Interviewer: An arginine on a helix stands out at this site, with a tyrosine one turn away and a strand nearby. The target is probable prefoldin subunit 6 from Tetranychidae, and the binder is a nanobody, numbered sequentially.

Target: MESKNMSTKLADEIAKFNNLQKEYQKVCTTHQQLDEQLNENKIVKQEFDLLDESSAVYKLIGPALIKQELKEAKDNVQNRIKYISTEMKKQEELLKRIEKQQLEQKEVIGKLQKQG

Starting binder: QVQLQESGGGLVAAGGSLRLSCAASGNFLGDRNAGWYRQAPGKERELVASITPGGITNYADSVKGRFTISRDNAKNTVYLAMASLKPEDTAVYYCAAFLILPGVIPGEPDIVVMYWGQGTQVTVSS

The predicted pose of the binder on its target:
């Protein structure tokens, strides 16, 4: 009875820690994907400054390609860069919060292990 | 300056074969998708075949089984092998390199940045 109750408590707290680790990895994956998108859009923005007649920008709507004016395309890519940068900062703040929760959970687990 | 240069076009009898090449300057193909488009007189430019950086291909129904797209990243070149050519394949063939930037703001469409070659004529005589 007593040994089972302590083992159940410890198992529950370890499961919470494992869930925090899963969440951390998910946020890391999202941040990496955003960073890749950021780099792609920055490269394209640089290329727009060097455009010639051989290049064109399109919106993809379903199967259809709709040509964009160059000025609108530049503005669109800049707005996307701003959006991605903001989302990356949100993910970085979330990582810091999860790290704090992980440290707190380690303390809880440690206390339970000493009691047991 | 021109970033993509096609070659290999010409006159060929029906049932014949041609191999188109598209050389890109420097490392221009890099992480870009590549493709071949064609335009017959009085018609809109249409996709013939495309290939991703990782080698995944897509073909128009009208050329499946007859045309093969490939790329050589070391030579920064993309190819179109055309077999069993028909008079209706007669067109100017354009090499294209393109990036697809997935939509990031909710509800926004994807953006395609496309670079075109100058084109090479393929004429298939009956």
């Amino acid at each position: 009875m007593e040994s089972k109750n302590m083992s159940t408590k410890l198992a529950d707290e370890i499961a919470k820690f494992n869930n925090l680790q899963k969440e951390y990895q998910k946020v890391c994956t999202t941040h990496q994907q955003l960073d890749e998108q950021l780099n792609e859009n920055k490269i394209v923005k640089q290329e727009f400054d060097l455009l010639d007649e051989s290049s064109a920008v399109y919106k993809l709507i379903g199967p259809a390609l709709i040509k964009q004016e160059l000025k609108e395309a530049k503005d669109n890519v800049q707005n996307r860069i701003k959006y991605i940068s903001t989302e990356m900062k949100k993910q970085e703040e979330l990582l810091k919060r999860i790290e704090k929760q992980q440290l707190e959970q380690k303390e809880v687990i440690g206390k339970l292990q000493k009691q047991g | 300056q021109v970033q993509l240069q096609e070659s290999g076009g010409g006159l060929v009898a029906a049932g014949g074969s041609l191999r188109l090449s598209c050389a890109a300057s420097g490392n221009f193909l890099g992480d870009r998708n590549a493709g071949w488009y064609r335009q017959a007189p009085g018609k809109e430019r249409e996709l013939v075949a495309s290939i991703t950086p990782g080698g995944i291909t897509n073909y128009a129904d009208s050329v499946k089984g007859r045309f093969t797209i490939s790329r050589d990243n070391a030579k920064n070149t993309v190819y179109l092998a055309m077999a069993s050519l028909k008079p209706e394949d007669t067109a100017v063939y354009y090499c294209a390199a393109f990036l697809i930037l997935p939509g990031v703001i909710p509800g926004e469409p994807d953006i395609v940045v496309m670079y075109w070659g100058q084109g090479t004529q393929v004429t298939v005589s009956s």

How do they meet?

Designer: All structures and binding effects here are computed, not measured. Binder CDR3 residues 101 to 106 lie against the target's helices, around R80 and Y83. Residues 110 to 116 pair backbones with the target's S54 to L60, while binder R32 forms a salt bridge with target E47.

Interviewer: Is L to F at position 101, with P to F at 106, beneficial, detrimental or neutral?

Designer: Neutral, as predicted. F101 reaches target I43 and E47 but loses leucine's backbone hydrogen bond to R80, and F106 leaves target Y83. Gains and losses may cancel.

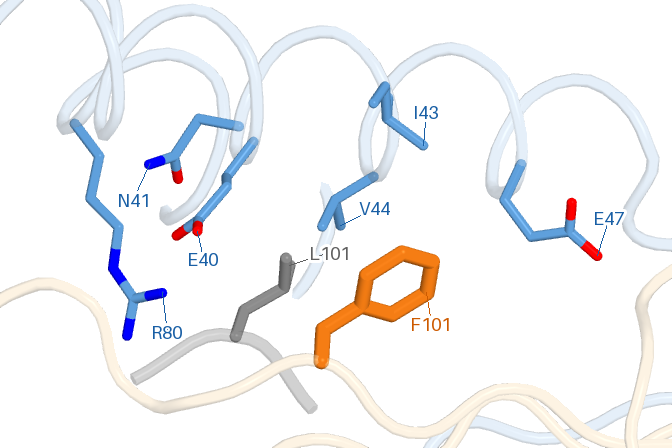
L to F at position 101 near target I43, V44 and E47, with old side chains gray, new ones orange and target residues blue. These views use one predicted model apiece and draw its polar contacts as dashes; the text follows the consensus of the predictions, so the two can differ.

Interviewer: Would P to W at position 102 and M to W at 114 leave binding unaffected?

Designer: No, predicted binding drops, with no reliable placement. P102 bonds to target R80 through its backbone, and M114 pairs with A56 and rests on Y58. Either bulky ring could interfere.

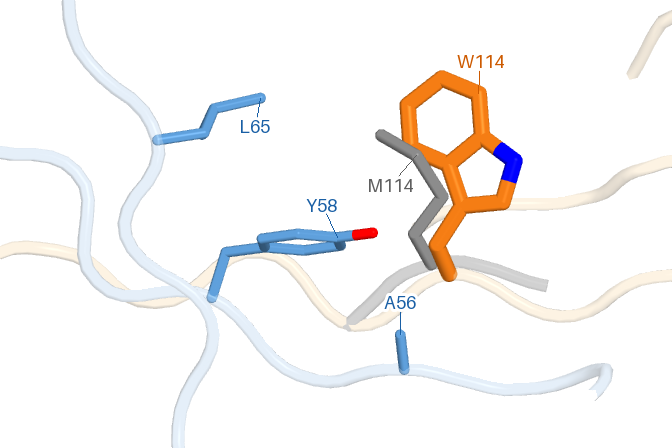
M to W at position 114, beside target A56, Y58 and L65.

Interviewer: What do L to V at position 101, P to W at 102 and P to F at 106 do to affinity?

Designer: Modelled affinity holds steady. V101 touches target N41 and V44, F106 again leaves Y83, and W102 keeps the R80 bond. That tolerance casts suspicion on W114 in the previous variant.

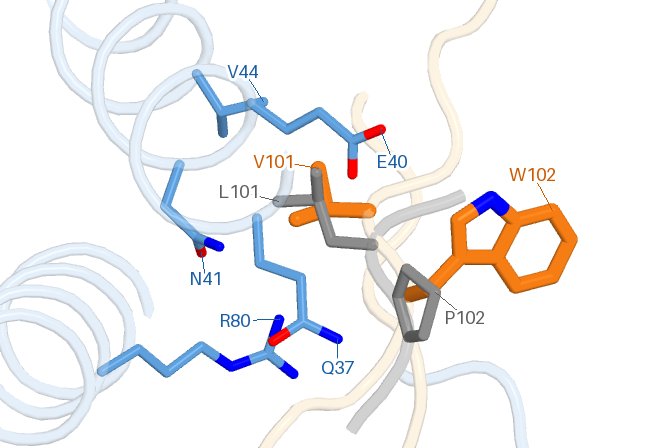
L to V at position 101 and P to W at 102, near target N41, V44 and R80.

Interviewer: How would you label E to L at position 108 with M to Q at 114?

Designer: Strongly detrimental, with no dependable pose predicted. E108 has no steady contact to lose, so I suspect polar glutamine replaces methionine poorly against target Y58.

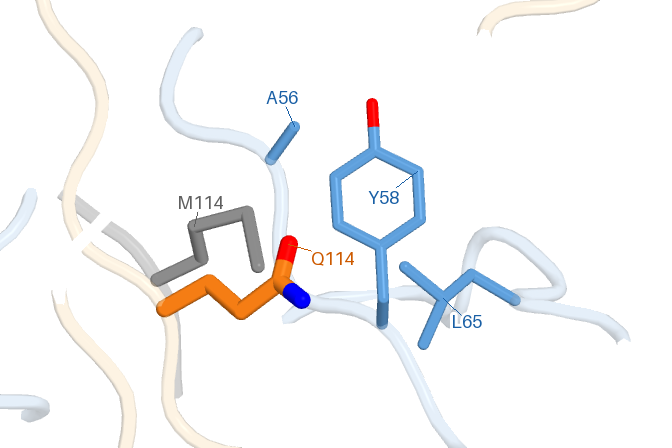
M to Q at position 114, beside target A56 and Y58.

Interviewer: Is binding indifferent to G to L at position 103, V to L at 112 and Y to P at 115?

Designer: No, computed binding falls sharply and the pose becomes uncertain. G103 grazes target R80, V112 pairs with Y58, and Y115 hydrogen-bonds to E47. Proline removes that hydroxyl and may distort the strand, though any of the three could contribute.

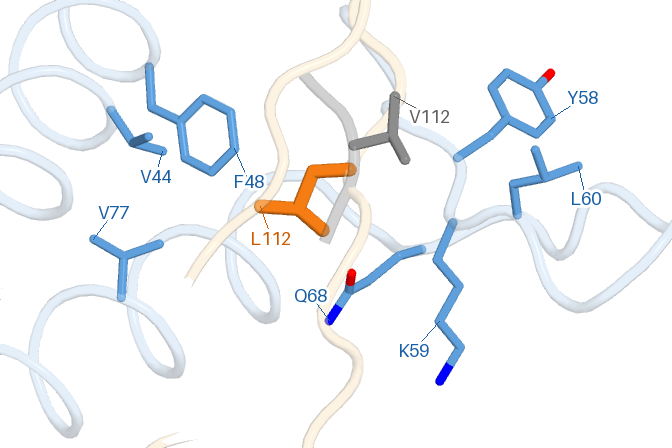
V to L at position 112, near target Y58, K59 and L60.

Interviewer: How does affinity respond to L to F at position 99 and L to R at 101?

Designer: The prediction is lower, without a trustworthy pose. Both leucines lie by target V44, and R101 may bring positive charge too near R80.

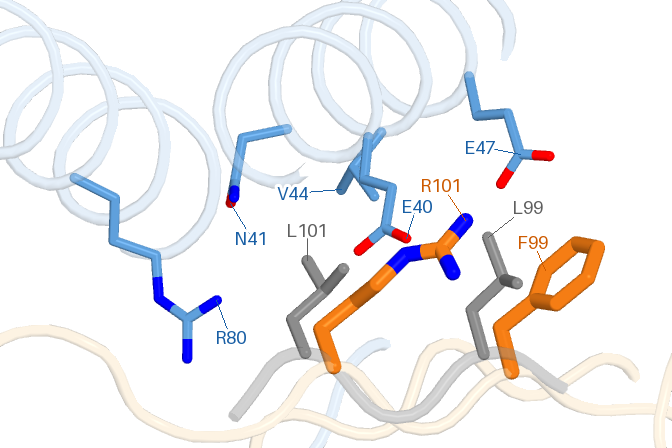
L to F at position 99 and L to R at 101, near target V44, E47 and R80.

Interviewer: Which label fits I to D at position 105 with M to P at 114?

Designer: Strongly detrimental in the model, which finds no convincing placement. Aspartate is a poor substitute for I105 against target Y83, and proline lacks the backbone NH used in strand pairing. Either could explain it.

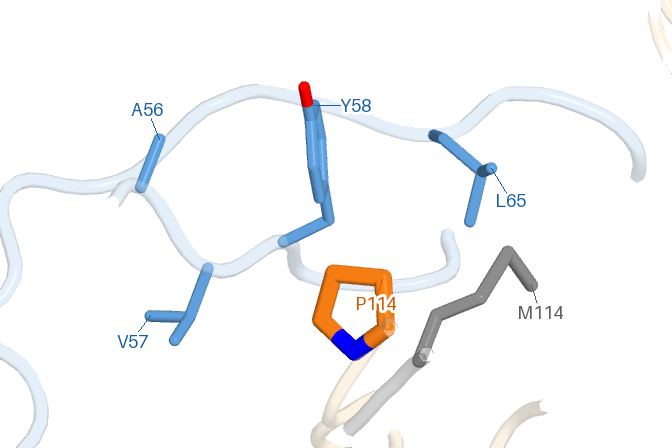
M to P at position 114, beside target A56, V57 and Y58.

Interviewer: Would L to S at position 101 and V to W at 113 leave binding unchanged?

Designer: No, predicted binding rises, making this the current lead. Serine keeps the backbone bond to target R80 and adds hydrogen bonds to N41 and R80. W113 retains valine's contacts with target F48 and V57 and reaches A73. Better polar pairing, fuller packing or both may help.

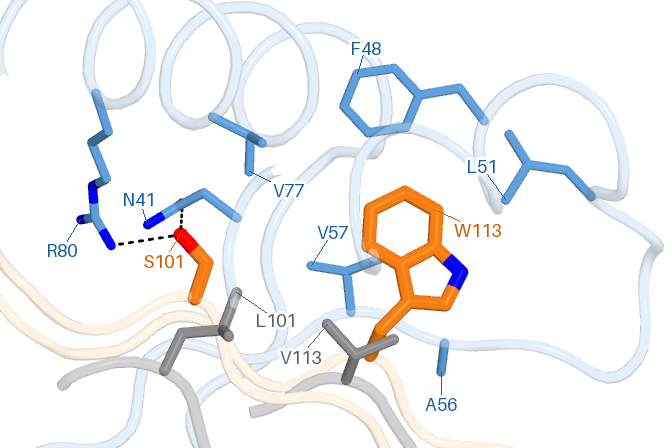
L to S at position 101 and V to W at 113, near target N41, F48, V57 and R80.

Interviewer: What do L to Y at position 99 and P to K at 102 do to affinity?

Designer: Nothing meaningful is predicted, so the current lead stays. Y99 keeps target I43 and E47 but loses V44. K102 gives up packing on Q37 and E40 yet preserves the R80 backbone bond.

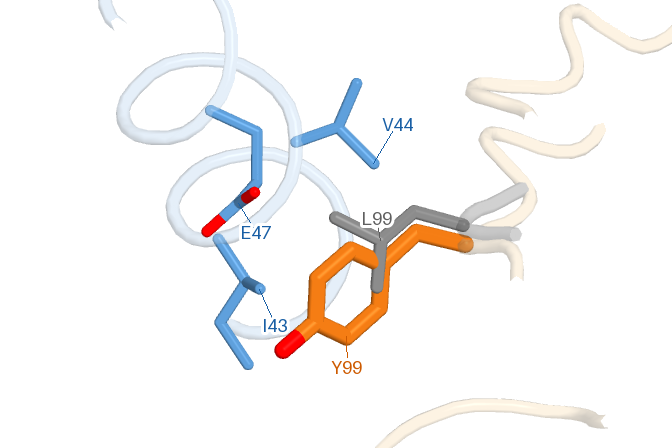
L to Y at position 99, beside target I43, V44 and E47.

Interviewer: Your label for V to D at position 104 with P to W at 109?

Designer: Strongly detrimental, with the modelled pose in doubt. V104 nestles against target R80, Y83 and I84, where burying a charge is probably costly. Tryptophan may also upset the loop where P109 touches K59 and bonds to R80.

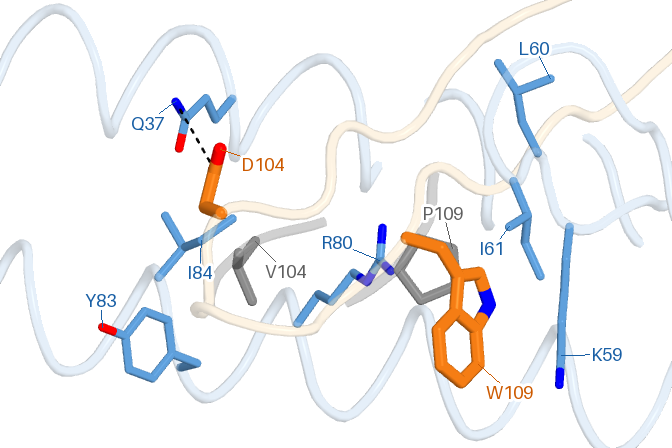
V to D at position 104 and P to W at 109, near target K59, R80, Y83 and I84.

Interviewer: Would G to Y at position 103 and I to Y at 111 make no difference?

Designer: No, expected binding drops steeply, with no secure placement. G103 skims target Q37 and R80, while I111 fits against A73, N76 and R80. There may be too little room for rings.

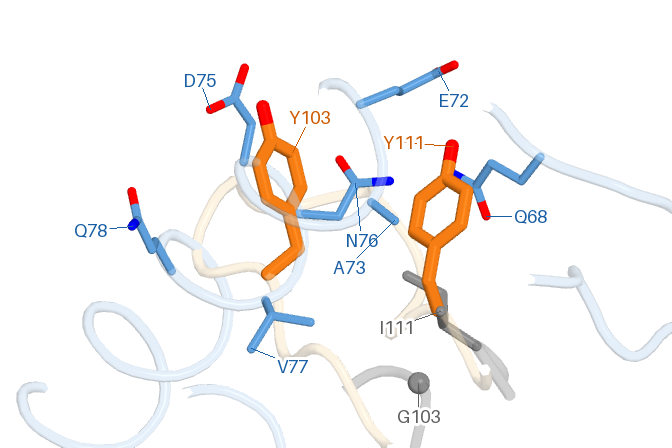
G to Y at position 103 and I to Y at 111, overlaid on the earlier pose, with target A73, N76 and V77.

Interviewer: What happens to affinity with F to E at position 28 and E to W at 108?

Designer: Predicted affinity rises, and both mutations join the current lead. E108 has by now formed a salt bridge with target R80; tryptophan trades it for packing on R80 and Y83, surfaces suited to an aromatic ring. Position 28 has no steady contact either way, but the binder's N-terminus gains target L50 and D52, so credit is uncertain.

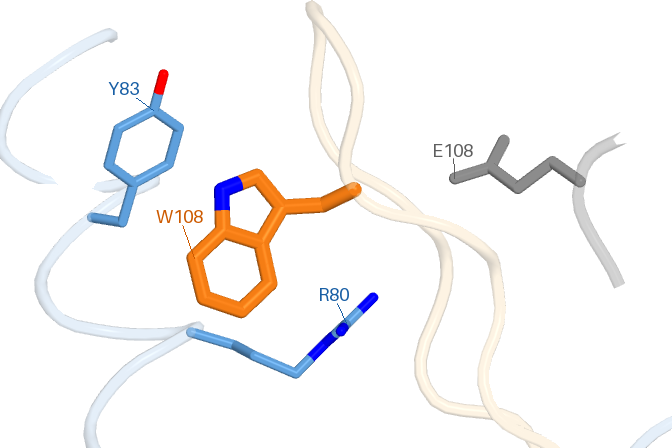
E to W at position 108 beside target R80 and Y83, with the old binder overlaid on the new pose.

Interviewer: How do you classify P to F at position 102 with P to S at 106?

Designer: Strongly detrimental, the model says. F102 loses target Q37 but keeps its backbone bonds, and position 106 still just brushes Y83. These contacts hardly explain the drop; losing two prolines might loosen the loop.

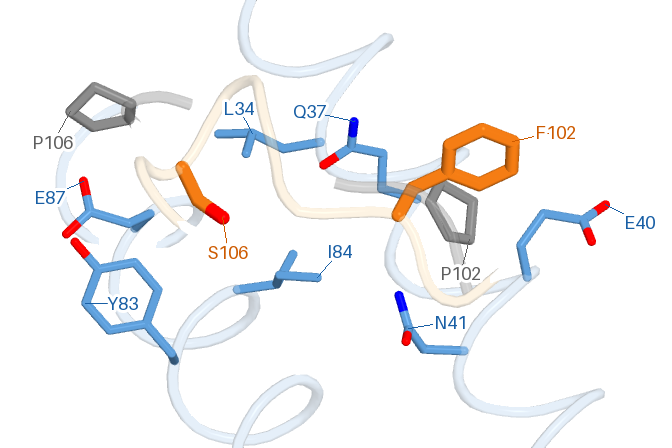
P to F at position 102 and P to S at 106, near target Q37, E40 and Y83.

Interviewer: Is binding unaffected by P to R at position 102, W to D at 108 and D to S at 110?

Designer: No, predicted binding drops greatly. R102 and D108 form salt bridges with target E40 and R80, and S110 pairs with L60. But the pose shifts, and the N-terminal contacts and tryptophan's packing disappear.

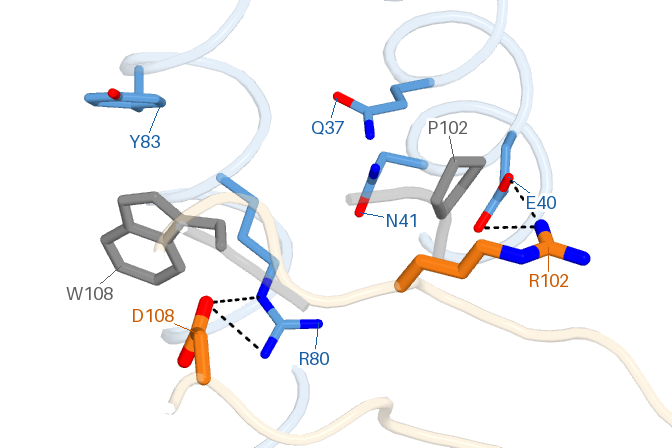
P to R at position 102 and W to D at 108, near target E40, R80 and Y83.

Interviewer: What do P to A at position 102, V to S at 112 and M to Y at 114 do to affinity?

Designer: They lower the computed affinity substantially. A102 and S112 keep their predecessors' contacts, while Y114 shifts its packing from target Y58 to L60. Binder S101 loses its backbone bond to R80, and N27 leaves E47. No single cause stands out.

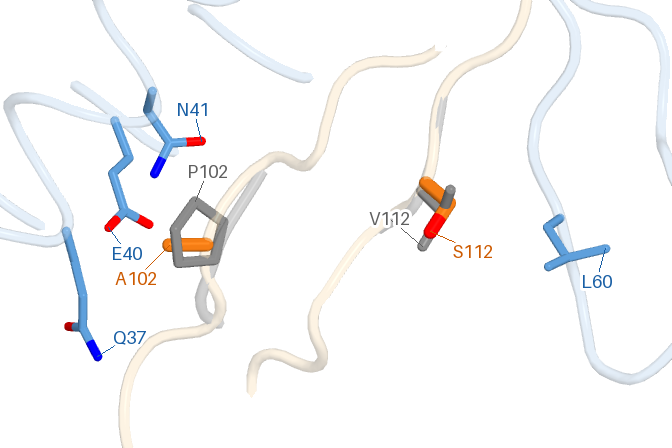
P to A at position 102 and V to S at 112, near target Q37, E40, N41 and L60.

Interviewer: Which label suits V to I at position 104, W to V at 113 and Y to K at 115?

Designer: Beneficial by prediction, and all three enter the current lead. I104 adds target Q37 to Y83 and I84. V113 gives up tryptophan's broad contacts, touching E47 and F48, while K115 trades a hydrogen bond to E47 for a salt bridge with D52. The pose shifts, so the gain may be collective, but W113 is evidently dispensable.

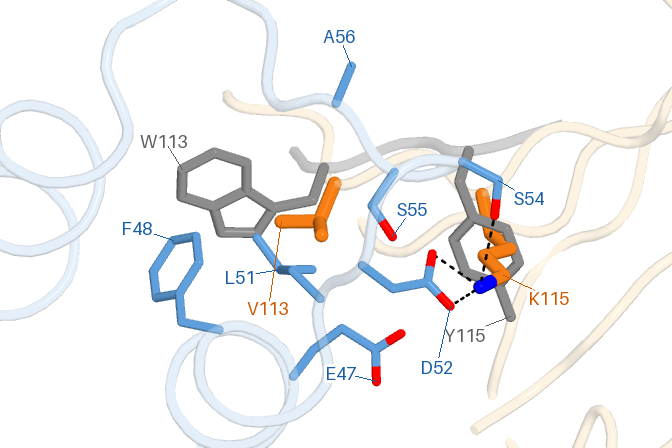
W to V at position 113 and Y to K at 115 near target F48 and D52, with the old binder overlaid on the new pose.

Interviewer: Would S to V at position 101 and D to Y at 110 leave binding as it is?

Designer: No, modelled binding falls sharply, without a credible pose. Valine cannot make serine's side-chain bonds to target N41 and R80, and tyrosine might disturb D110's pairing with L60. Valine was tolerated earlier, in another background, so I cannot blame it alone.

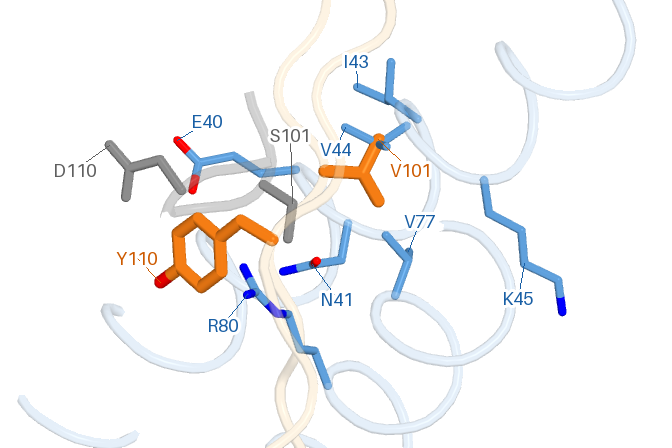
S to V at position 101 and D to Y at 110, overlaid on the earlier pose, with target N41, V44 and R80.

Interviewer: What do I to V at position 104 and W to D at 108 do to affinity?

Designer: Predicted affinity barely moves, and the current lead stays. V104 keeps target Y83 and I84, while D108 exchanges ring packing for an R80 salt bridge. Aspartate can apparently serve here too.

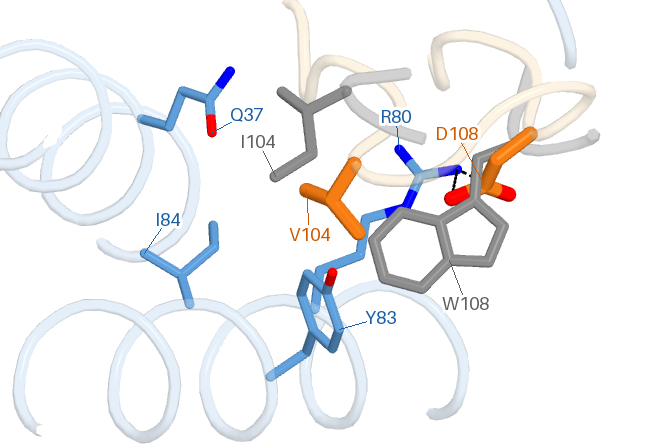
I to V at position 104 and W to D at 108, near target R80, Y83 and I84.

Interviewer: Which design is best overall?

Designer: The one carrying E28, S101, I104, W108 and K115. It is predicted to be far better than the start, with a confidently modelled interface.

Final binder: QVQLQESGGGLVAAGGSLRLSCAASGNELGDRNAGWYRQAPGKERELVASITPGGITNYADSVKGRFTISRDNAKNTVYLAMASLKPEDTAVYYCAAFLISPGIIPGWPDIVVMKWGQGTQVTVSS

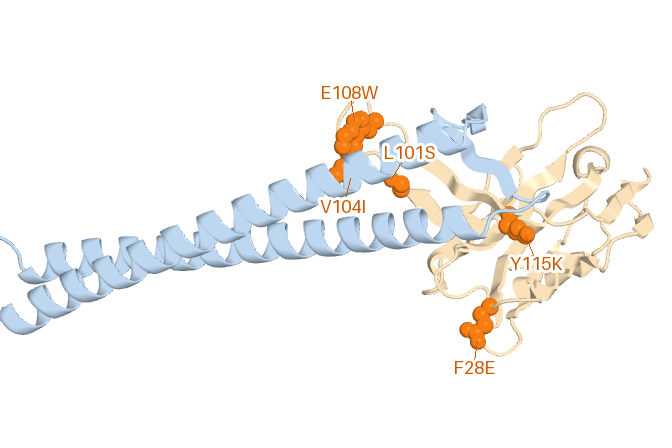
The final complex, with the target pale blue, the binder pale orange and side chains that differ from the start as orange spheres.

Interviewer: What does this target want from a binder?

Designer: The predictions favor backbone pairing with target S54 to L60, keeping binder D110, V112 and M114, with valine or tryptophan at 113 against F48. On the helices, they favor serine at 101 for target N41 and R80, aliphatic side chains at 104 and 105 for Y83 and I84, and tryptophan or possibly aspartate at 108 for R80. Binder R32 and K115 complement target E47 and D52.

They disfavor proline in the pairing strand, replacing M114, bulk at 103, 109 or 111, and aspartate at 104 or 105. Since the mutations come in groups, each preference remains an inference.